# Minibinder variants against IMP3

The target is IMP3, a U3 small nucleolar ribonucleoprotein protein from Endopterygota. Its binding site spans several helices and the adjoining loops and strands, and mixes nonpolar with charged residues.

Target sequence: MVRKLKYHEQKLLKKVDFITWKVDNGGKETKILRRYHIRKPADYTKYNKLSREIRTLCEKIANLEKTDPFKSEAGSMLLQKLYDMGLTRNTMDLSVASTVSASSFCRRRLPVVMVKNRLSQNLKNATDLIEQGHIRVGPDMITDPAFLVTRNLEDFVTWVDSSKIKQHVLNYNDERDDFALV

The binder has 66 residues and forms two helices joined by a loop.

Starting binder: MLSEEEENEELRRRSQREKREELKRAKEFSDRLVKHKPKYESVQEARDFAELFKRFFYELNKMSKL

Structure prediction before any mutation:
Amino acid sequence: MVRKLKYHEQKLLKKVDFITWKVDNGGKETKILRRYHIRKPADYTKYNKLSREIRTLCEKIANLEKTDPFKSEAGSMLLQKLYDMGLTRNTMDLSVASTVSASSFCRRRLPVVMVKNRLSQNLKNATDLIEQGHIRVGPDMITDPAFLVTRNLEDFVTWVDSSKIKQHVLNYNDERDDFALV
Amino acid sequence: MLSEEEENEELRRRSQREKREELKRAKEFSDRLVKHKPKYESVQEARDFAELFKRFFYELNKMSKL
Repeated sequence: MVRKLKYHEQKLLKKVDFITWKVDNGGKETKILRRYHIRKPADYTKYNKLSREIRTLCEKIANLEKTDPFKSEAGSMLLQKLYDMGLTRNTMDLSVASTVSASSFCRRRLPVVMVKNRLSQNLKNATDLIEQGHIRVGPDMITDPAFLVTRNLEDFVTWVDSSKIKQHVLNYNDERDDFALV
Repeated sequence: MLSEEEENEELRRRSQREKREELKRAKEFSDRLVKHKPKYESVQEARDFAELFKRFFYELNKMSKL
């Protein structure tokens, strides 16, 4: 006897297919999403994809002949870009580029930089402040917690000047004085 | 000394100029690679490398764009 699947049975099969499709890192994804307070799992998937693309680029560059000017040019451009993004510590050689992981990208997320700069005590508060429009990077208010902060912008992450939260924090931290933030 | 608004506008202009120049260099590199493909790679391998290189720079710039 053959019967058609009910809606709930079809939904369960899609759920199973979704689970088997998802990269299983032994709970590594869950740990990273929690550690960096990443609310959209697709961000982590994208960082893994970019990390694989970096390694693919390194392989293609390594396959070029040593005397080939394309090899030195591509290597220099890639290493400089990764360094400027803050994903690597130096531009010495391609082995440095191969060390970039999804966690490297996670550490460049705006909330993480905010906590590093002591604009917020934790990543949850930092993420909330960003989404509420209280944070700017240089001239622009950034409301996307997935914004990646480059090295040259780290020092320009600060409050929107008209933010009531900025003024409230300053009052609190100043002794009756609210200057304890960064 | 520049005002805060003048400093912020200069930061935006510099950031946008630098990213535009990087993407232009990546595109020019990609175009040259396809035209003068390396000895080891087929035409398709050169195209794949060039496209990946160009797209990678574009994606990183997009994720950090002011």

All structures and binding effects described here are computed predictions, not measurements. Each variant is compared with its parent, the best design up to that point. Mutated positions belong to the binder, and target residues are labelled as such.

1. p.Arg32Ile/p.Asn61Leu replaces two polar residues. Arg32 lies against target Phe70 and forms a salt bridge with target Glu73, while Asn61 hydrogen-bonds to target Lys81. The variant underperforms in silico. Ile32 keeps only the Phe70 contact and Leu61 has no steady partner. The lost polar bonds probably matter, though their effects cannot be separated.

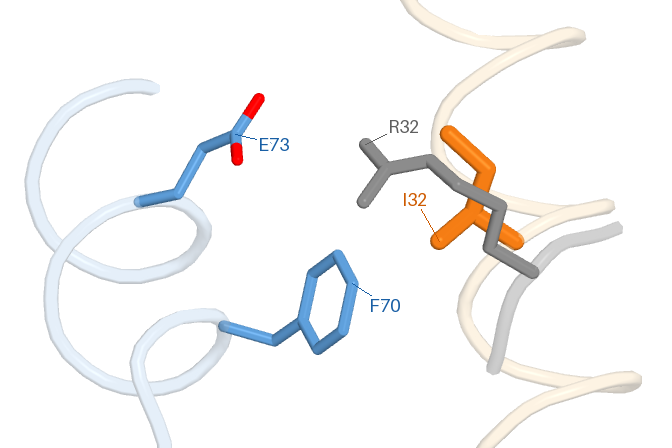
p.Arg32Ile beside target Phe70 and Glu73, with the old side chain gray, the new one orange and target residues blue. Dashes in these pictures mark polar contacts in a single prediction; the discussion ignores those that don't recur across predictions.

2. p.Phe57Pro/p.Ser64Pro alters helix 2, where Phe57 touches target Met77 and Lys81, and Ser64 touches target Met85 and Leu148. The pair is predicted to be severely damaging. No reliable binding arrangement emerges, plausibly because proline lacks the backbone NH that helical hydrogen bonds require.

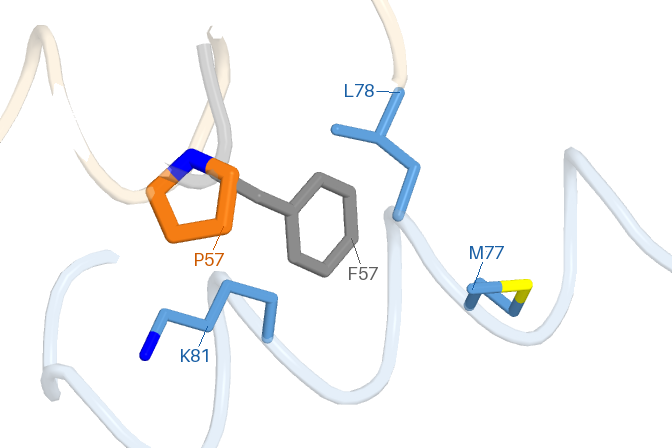
p.Phe57Pro laid onto the parent's pose, with target Met77, Leu78 and Lys81.

3. In p.Arg55Lys/p.Met63Val, Arg55 starts without a steady partner, whereas Met63 contacts target Lys46, Tyr47, Leu50 and Leu148. The mutations are predicted to be tolerated, without gain. Val63 retains only target Leu148, including their backbone hydrogen bond. Lys55 pairs with target Glu53, which may offset the lost packing despite the nearby positive charge of target Lys49.

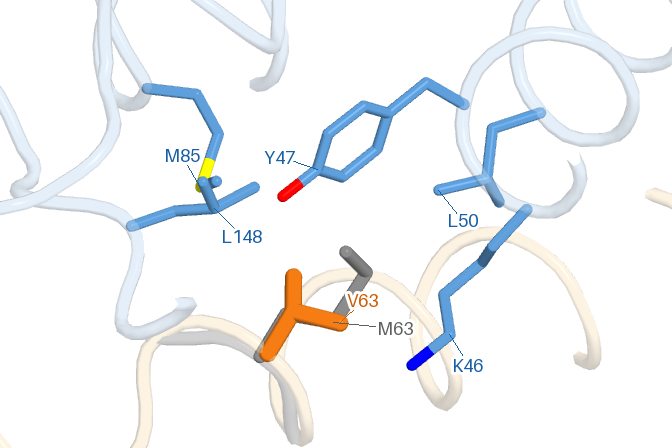
p.Met63Val among target Lys46, Tyr47, Leu50, Met85 and Leu148.

4. p.Arg12Lys/p.Glu59Thr changes two salt-bridging residues: Arg12 pairs with target Asp140 and touches target Pro139, and Glu59 pairs with target Lys46. The variant outperforms the parent in silico and replaces it. Lys12 keeps both contacts and adds packing against target Asp140, Thr59 meets target Leu50, and binder Arg55 gains a bridge to target Glu53. Threonine's methyl group may suit the leucine, but either mutation could be responsible.

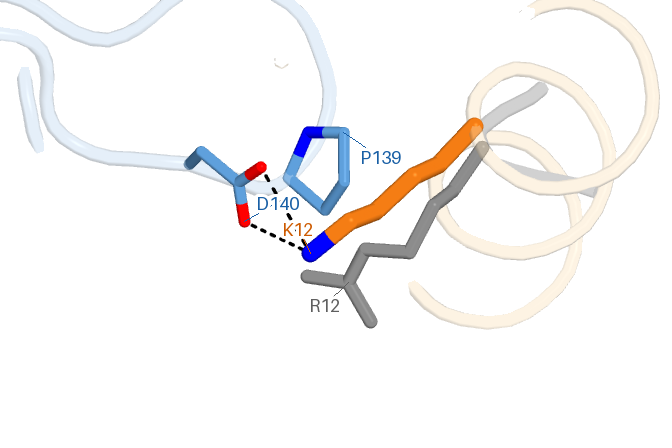
p.Arg12Lys beside target Pro139 and Asp140.

5. p.Glu22Tyr removes a glutamate that pairs with target Lys81 but also sits near the like-charged target Asp84. It is predicted to be damaging. Tyr22 touches target Gln80 and hydrogen-bonds to target Asp84, which apparently does not repay the lost salt bridge.

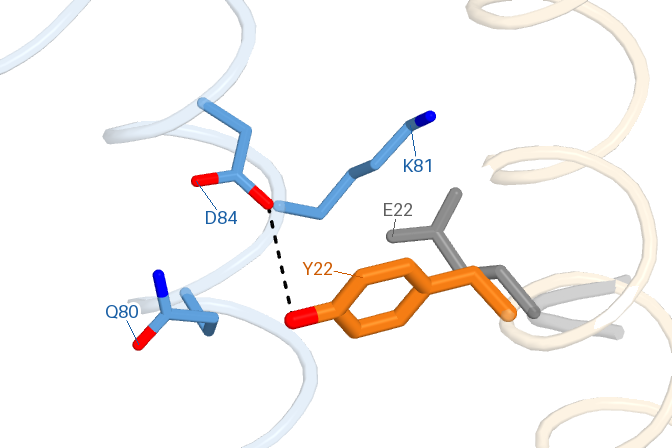
p.Glu22Tyr with target Gln80, Lys81 and Asp84.

6. p.Glu9Met changes a helix 1 residue that only grazes target Pro139. In silico, it is level with the parent and is not kept. Met9 rests more fully on the proline, but the contact is perhaps too peripheral to matter.

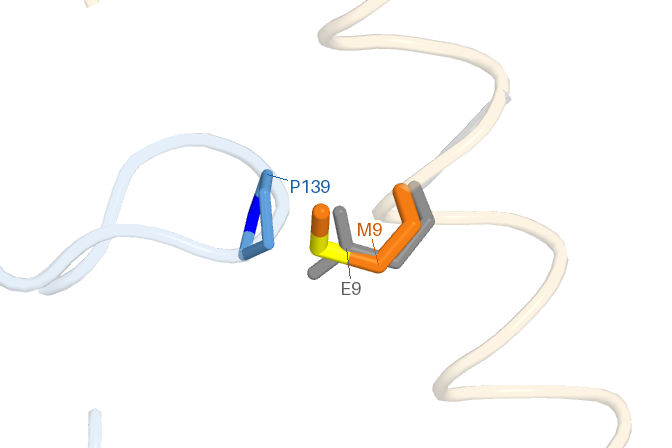
p.Glu9Met next to target Pro139.

7. p.Leu11Phe enlarges a side chain seated against target Leu153 and Phe156. This variant underperforms in silico. Phe11 additionally reaches target Gly138 and Pro139, but binder Asn8 and Lys12 lose their respective contacts there, and binder Glu4 loses its bridge to target Arg136. The ring seems to crowd out its neighbours.

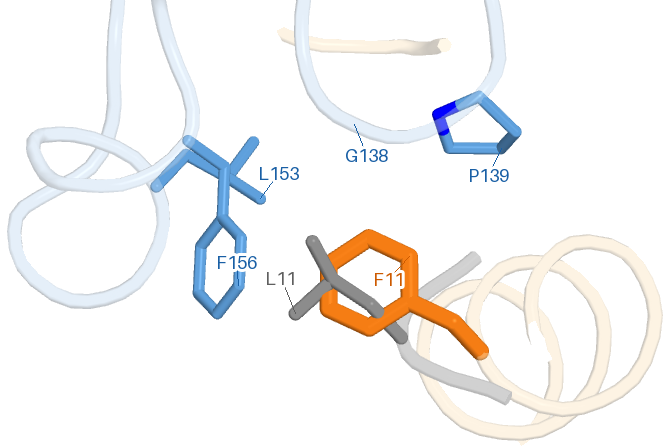
p.Leu11Phe among target Gly138, Pro139, Leu153 and Phe156.

8. p.Phe49Ile removes a ring that spans target Leu57, Lys60 and Ile61. The predicted effect is damaging. Ile49 reaches only the lysine, suggesting that this position needs size as well as nonpolar character.

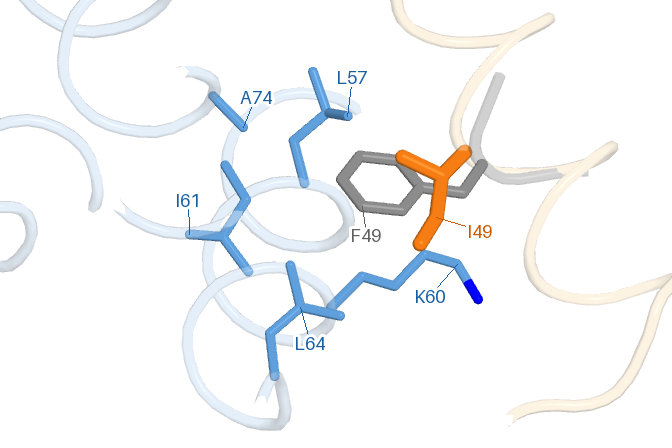
p.Phe49Ile with target Leu57, Lys60, Ile61, Leu64 and Ala74.

9. p.Glu4Asp/p.Phe53Asp shortens the salt-bridge partner of target Arg136 and replaces a ring lying on target Leu57, Ala74 and Met77. It underperforms by a wide margin in silico. The binder shifts, Asp4 has no steady contact, and Asp53 merely brushes target Phe70. A charge facing a nonpolar patch is the likelier cause, although neither mutation is tested alone.

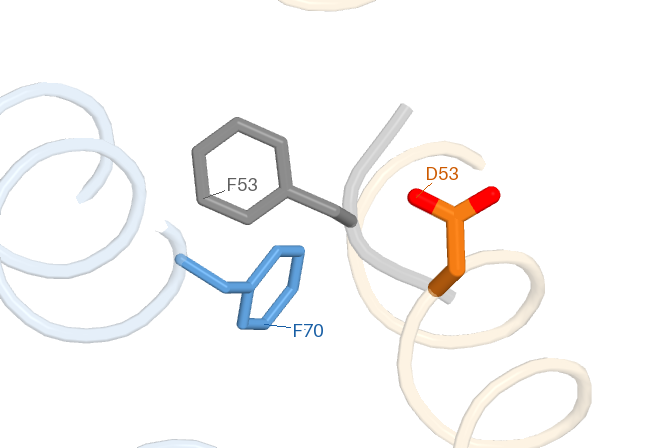
p.Phe53Asp near target Phe70, with the parent laid onto the new pose.

10. p.His36Met alters a loop residue that leans on target Phe70. The mutation is predicted to be damaging. Met36 still touches that ring, but binder Leu33 no longer does, so the cost may be indirect.

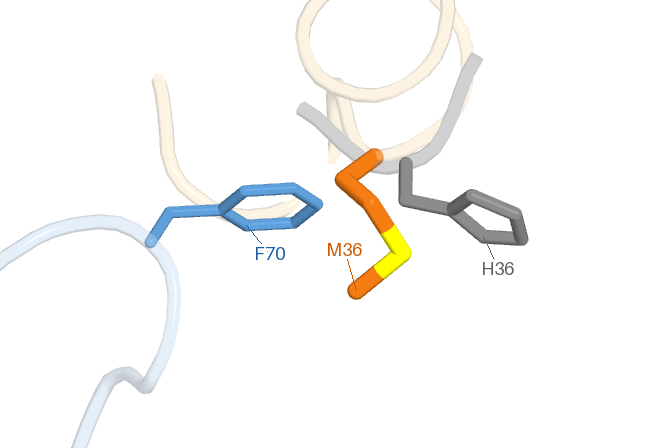
p.His36Met beside target Phe70.

11. p.Tyr40Lys replaces a loop tyrosine lying along target Asn63, Leu64 and Glu65. It is predicted to be advantageous and is carried forward. Lys40 only skims target Glu65, while binder Phe49 gains contact with target Leu64. Charge attraction or better seating of Phe49 may contribute.

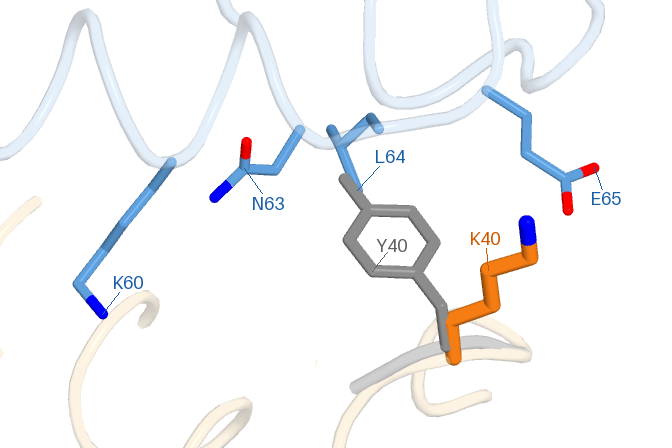
p.Tyr40Lys with target Lys60, Asn63, Leu64 and Glu65.

12. p.Arg25Lys/p.Phe57Asp changes two residues that touch target Met77, with Phe57 also covering target Lys81. In silico, the variant greatly underperforms. Lys25 hardly reaches the methionine, Asp57 forms a salt bridge with target Lys81, and several helix 1 contacts rearrange. The new bridge probably cannot replace the nonpolar packing lost across the two positions.

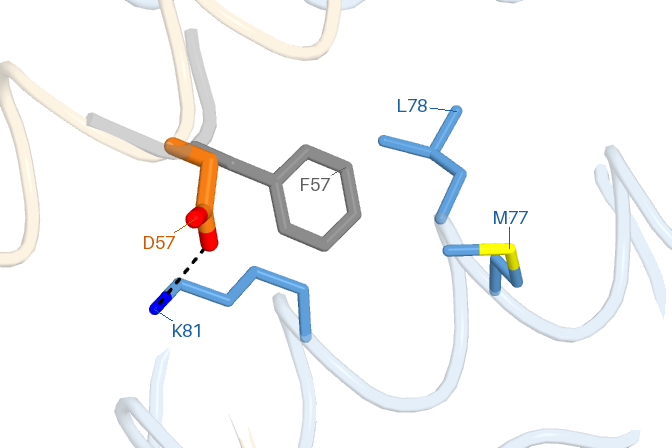
p.Phe57Asp with target Met77, Leu78 and Lys81.

13. p.Leu52His replaces a leucine nestled against target Glu53, Thr56 and Leu57. This is predicted to be strongly damaging. His52 keeps those neighbours and adds a hydrogen bond to the glutamate, so the contacts do not explain the result. Partial burial of a polar ring is one possible cost.

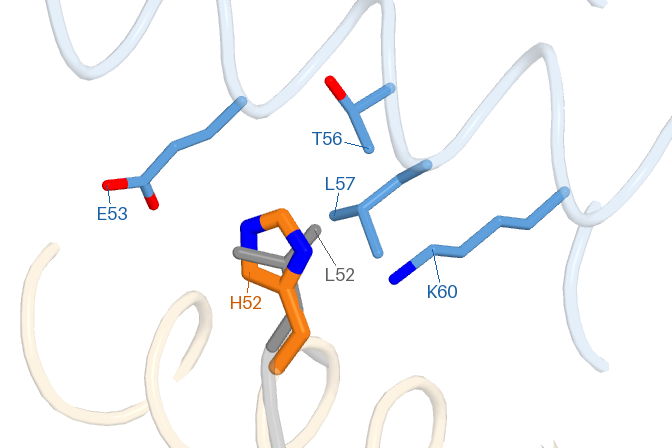
p.Leu52His among target Glu53, Thr56, Leu57 and Lys60.

14. p.Glu41Met changes a loop residue in marginal contact with target Lys60 and Leu64. The variant outperforms in silico and becomes the parent. Met41 itself just brushes the leucine, while binder Pro38 takes over from binder His36 against target Phe70. The benefit may come from a resettled loop, since direct contacts explain little.

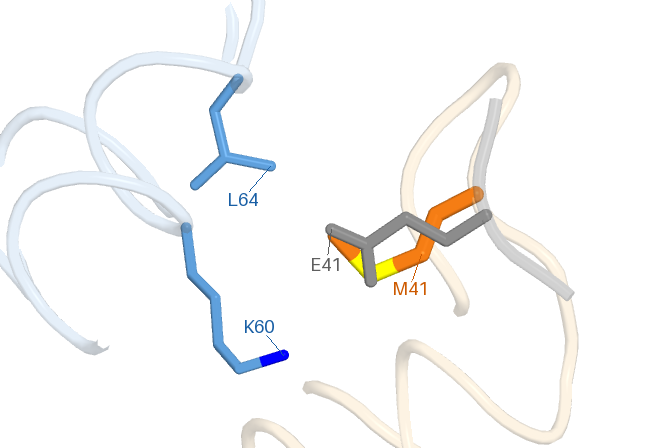
p.Glu41Met near target Lys60 and Leu64.

15. p.Phe57Trp enlarges the ring facing target Met77 and Lys81. It is predicted to be tolerated, and the parent stays. Trp57 keeps both contacts and adds target Leu78, suggesting room for a larger aromatic group but no need for one.

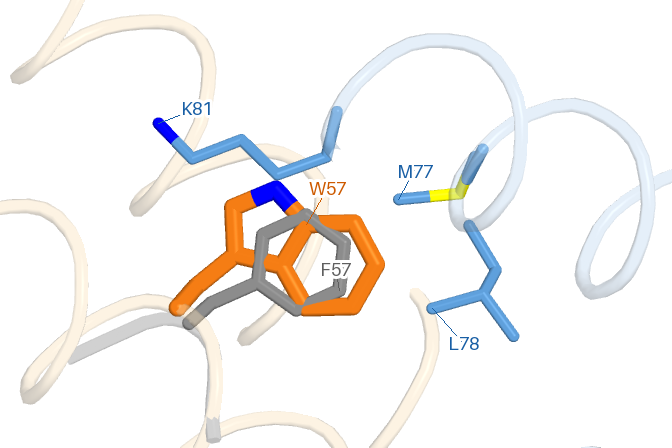
p.Phe57Trp with target Met77, Leu78 and Lys81.

16. p.Met63Tyr replaces the methionine lying among target Lys46, Tyr47, Leu50 and Leu148. The computed outcome is essentially unchanged, so Met63 stays. Tyr63 loses target Tyr47 but keeps the backbone hydrogen bond to target Leu148, and binder Leu60 gains target Leu50. That bond also survives with valine, which may explain the tolerance here.

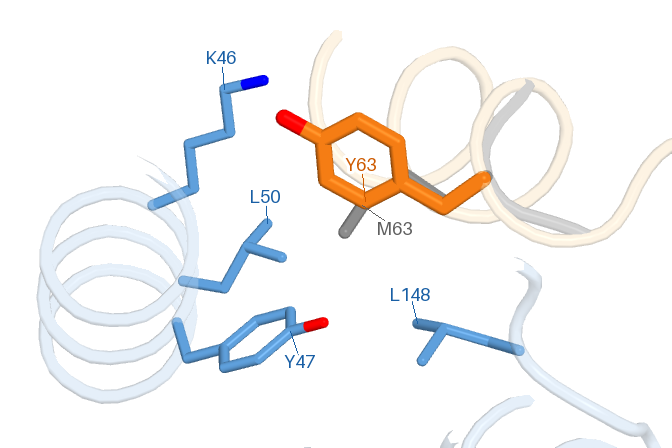
p.Met63Tyr among target Lys46, Tyr47, Leu50 and Leu148.

17. p.Lys39Asn alters a loop residue with no steady target partner. The mutation is neutral in silico and is not kept. Asn39 likewise makes no lasting contact, consistent with a position outside the interface.

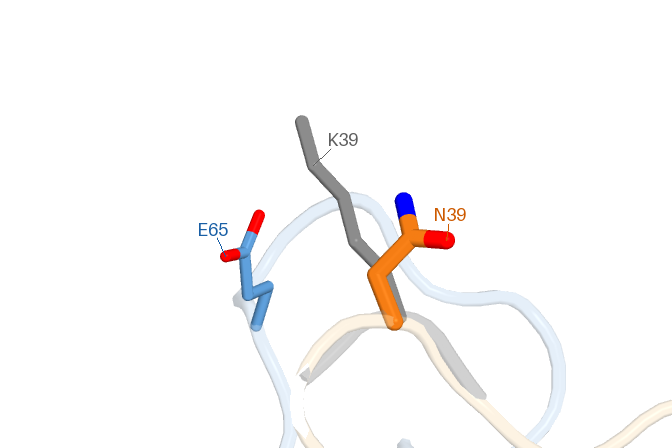
p.Lys39Asn shown with target Glu65.

18. p.Phe29Tyr adds a hydroxyl to the ring resting on target Phe70, Glu73 and Ala74. It is predicted to be tolerated, without displacing the parent. Tyr29 preserves that packing and hydrogen-bonds to the backbone of target Phe70, while binder His36 and Met41 gain contacts. The new bond may only repay the cost of taking the hydroxyl out of water.

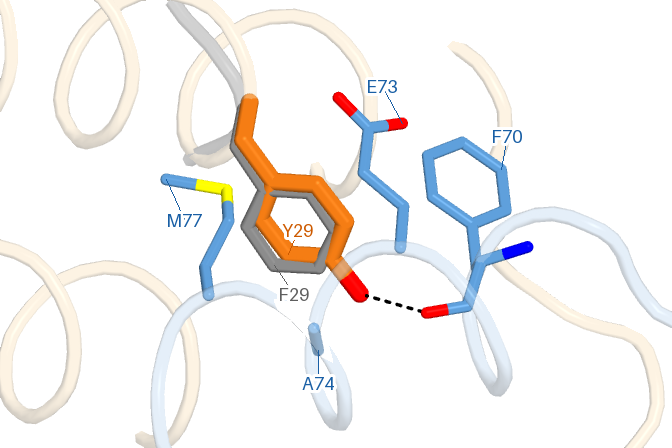
p.Phe29Tyr with target Phe70, Glu73, Ala74 and Met77.

The best design overall is variant 14, which carries p.Arg12Lys/p.Tyr40Lys/p.Glu41Met/p.Glu59Thr. It far outperforms the starting binder in silico, and its interface is predicted with confidence.

Final binder: MLSEEEENEELKRRSQREKREELKRAKEFSDRLVKHKPKKMSVQEARDFAELFKRFFYTLNKMSKL

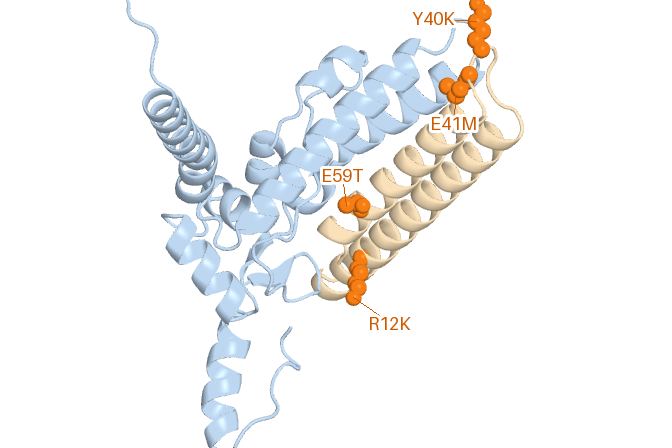
The final complex, with the target pale blue, the binder pale orange and side chains that differ from the start as orange spheres.

Against IMP3, the predictions favor a nonpolar face on binder helix 2, formed by Phe49, Leu52, Phe53 and Phe57 together with Phe56 and Leu60, which are not varied. Position 49 prefers phenylalanine to isoleucine, 52 prefers leucine to histidine, and 57 accepts phenylalanine or tryptophan. Position 63 allows several side chains while its backbone bonds to target Leu148. On helix 1, the predictions favor leucine at 11, an aromatic ring at 29 and glutamate at 22, opposite target Lys81.

Around this core, the favored binder has Lys40 and Met41 in its loop, carries Lys12 with Thr59, and retains Arg32 with Asn61, each pair being assessed only together. The predictions argue against proline in helix 2, charged or polar groups on its nonpolar face, and substitutions that disturb neighbouring contacts, as at positions 11 and 36.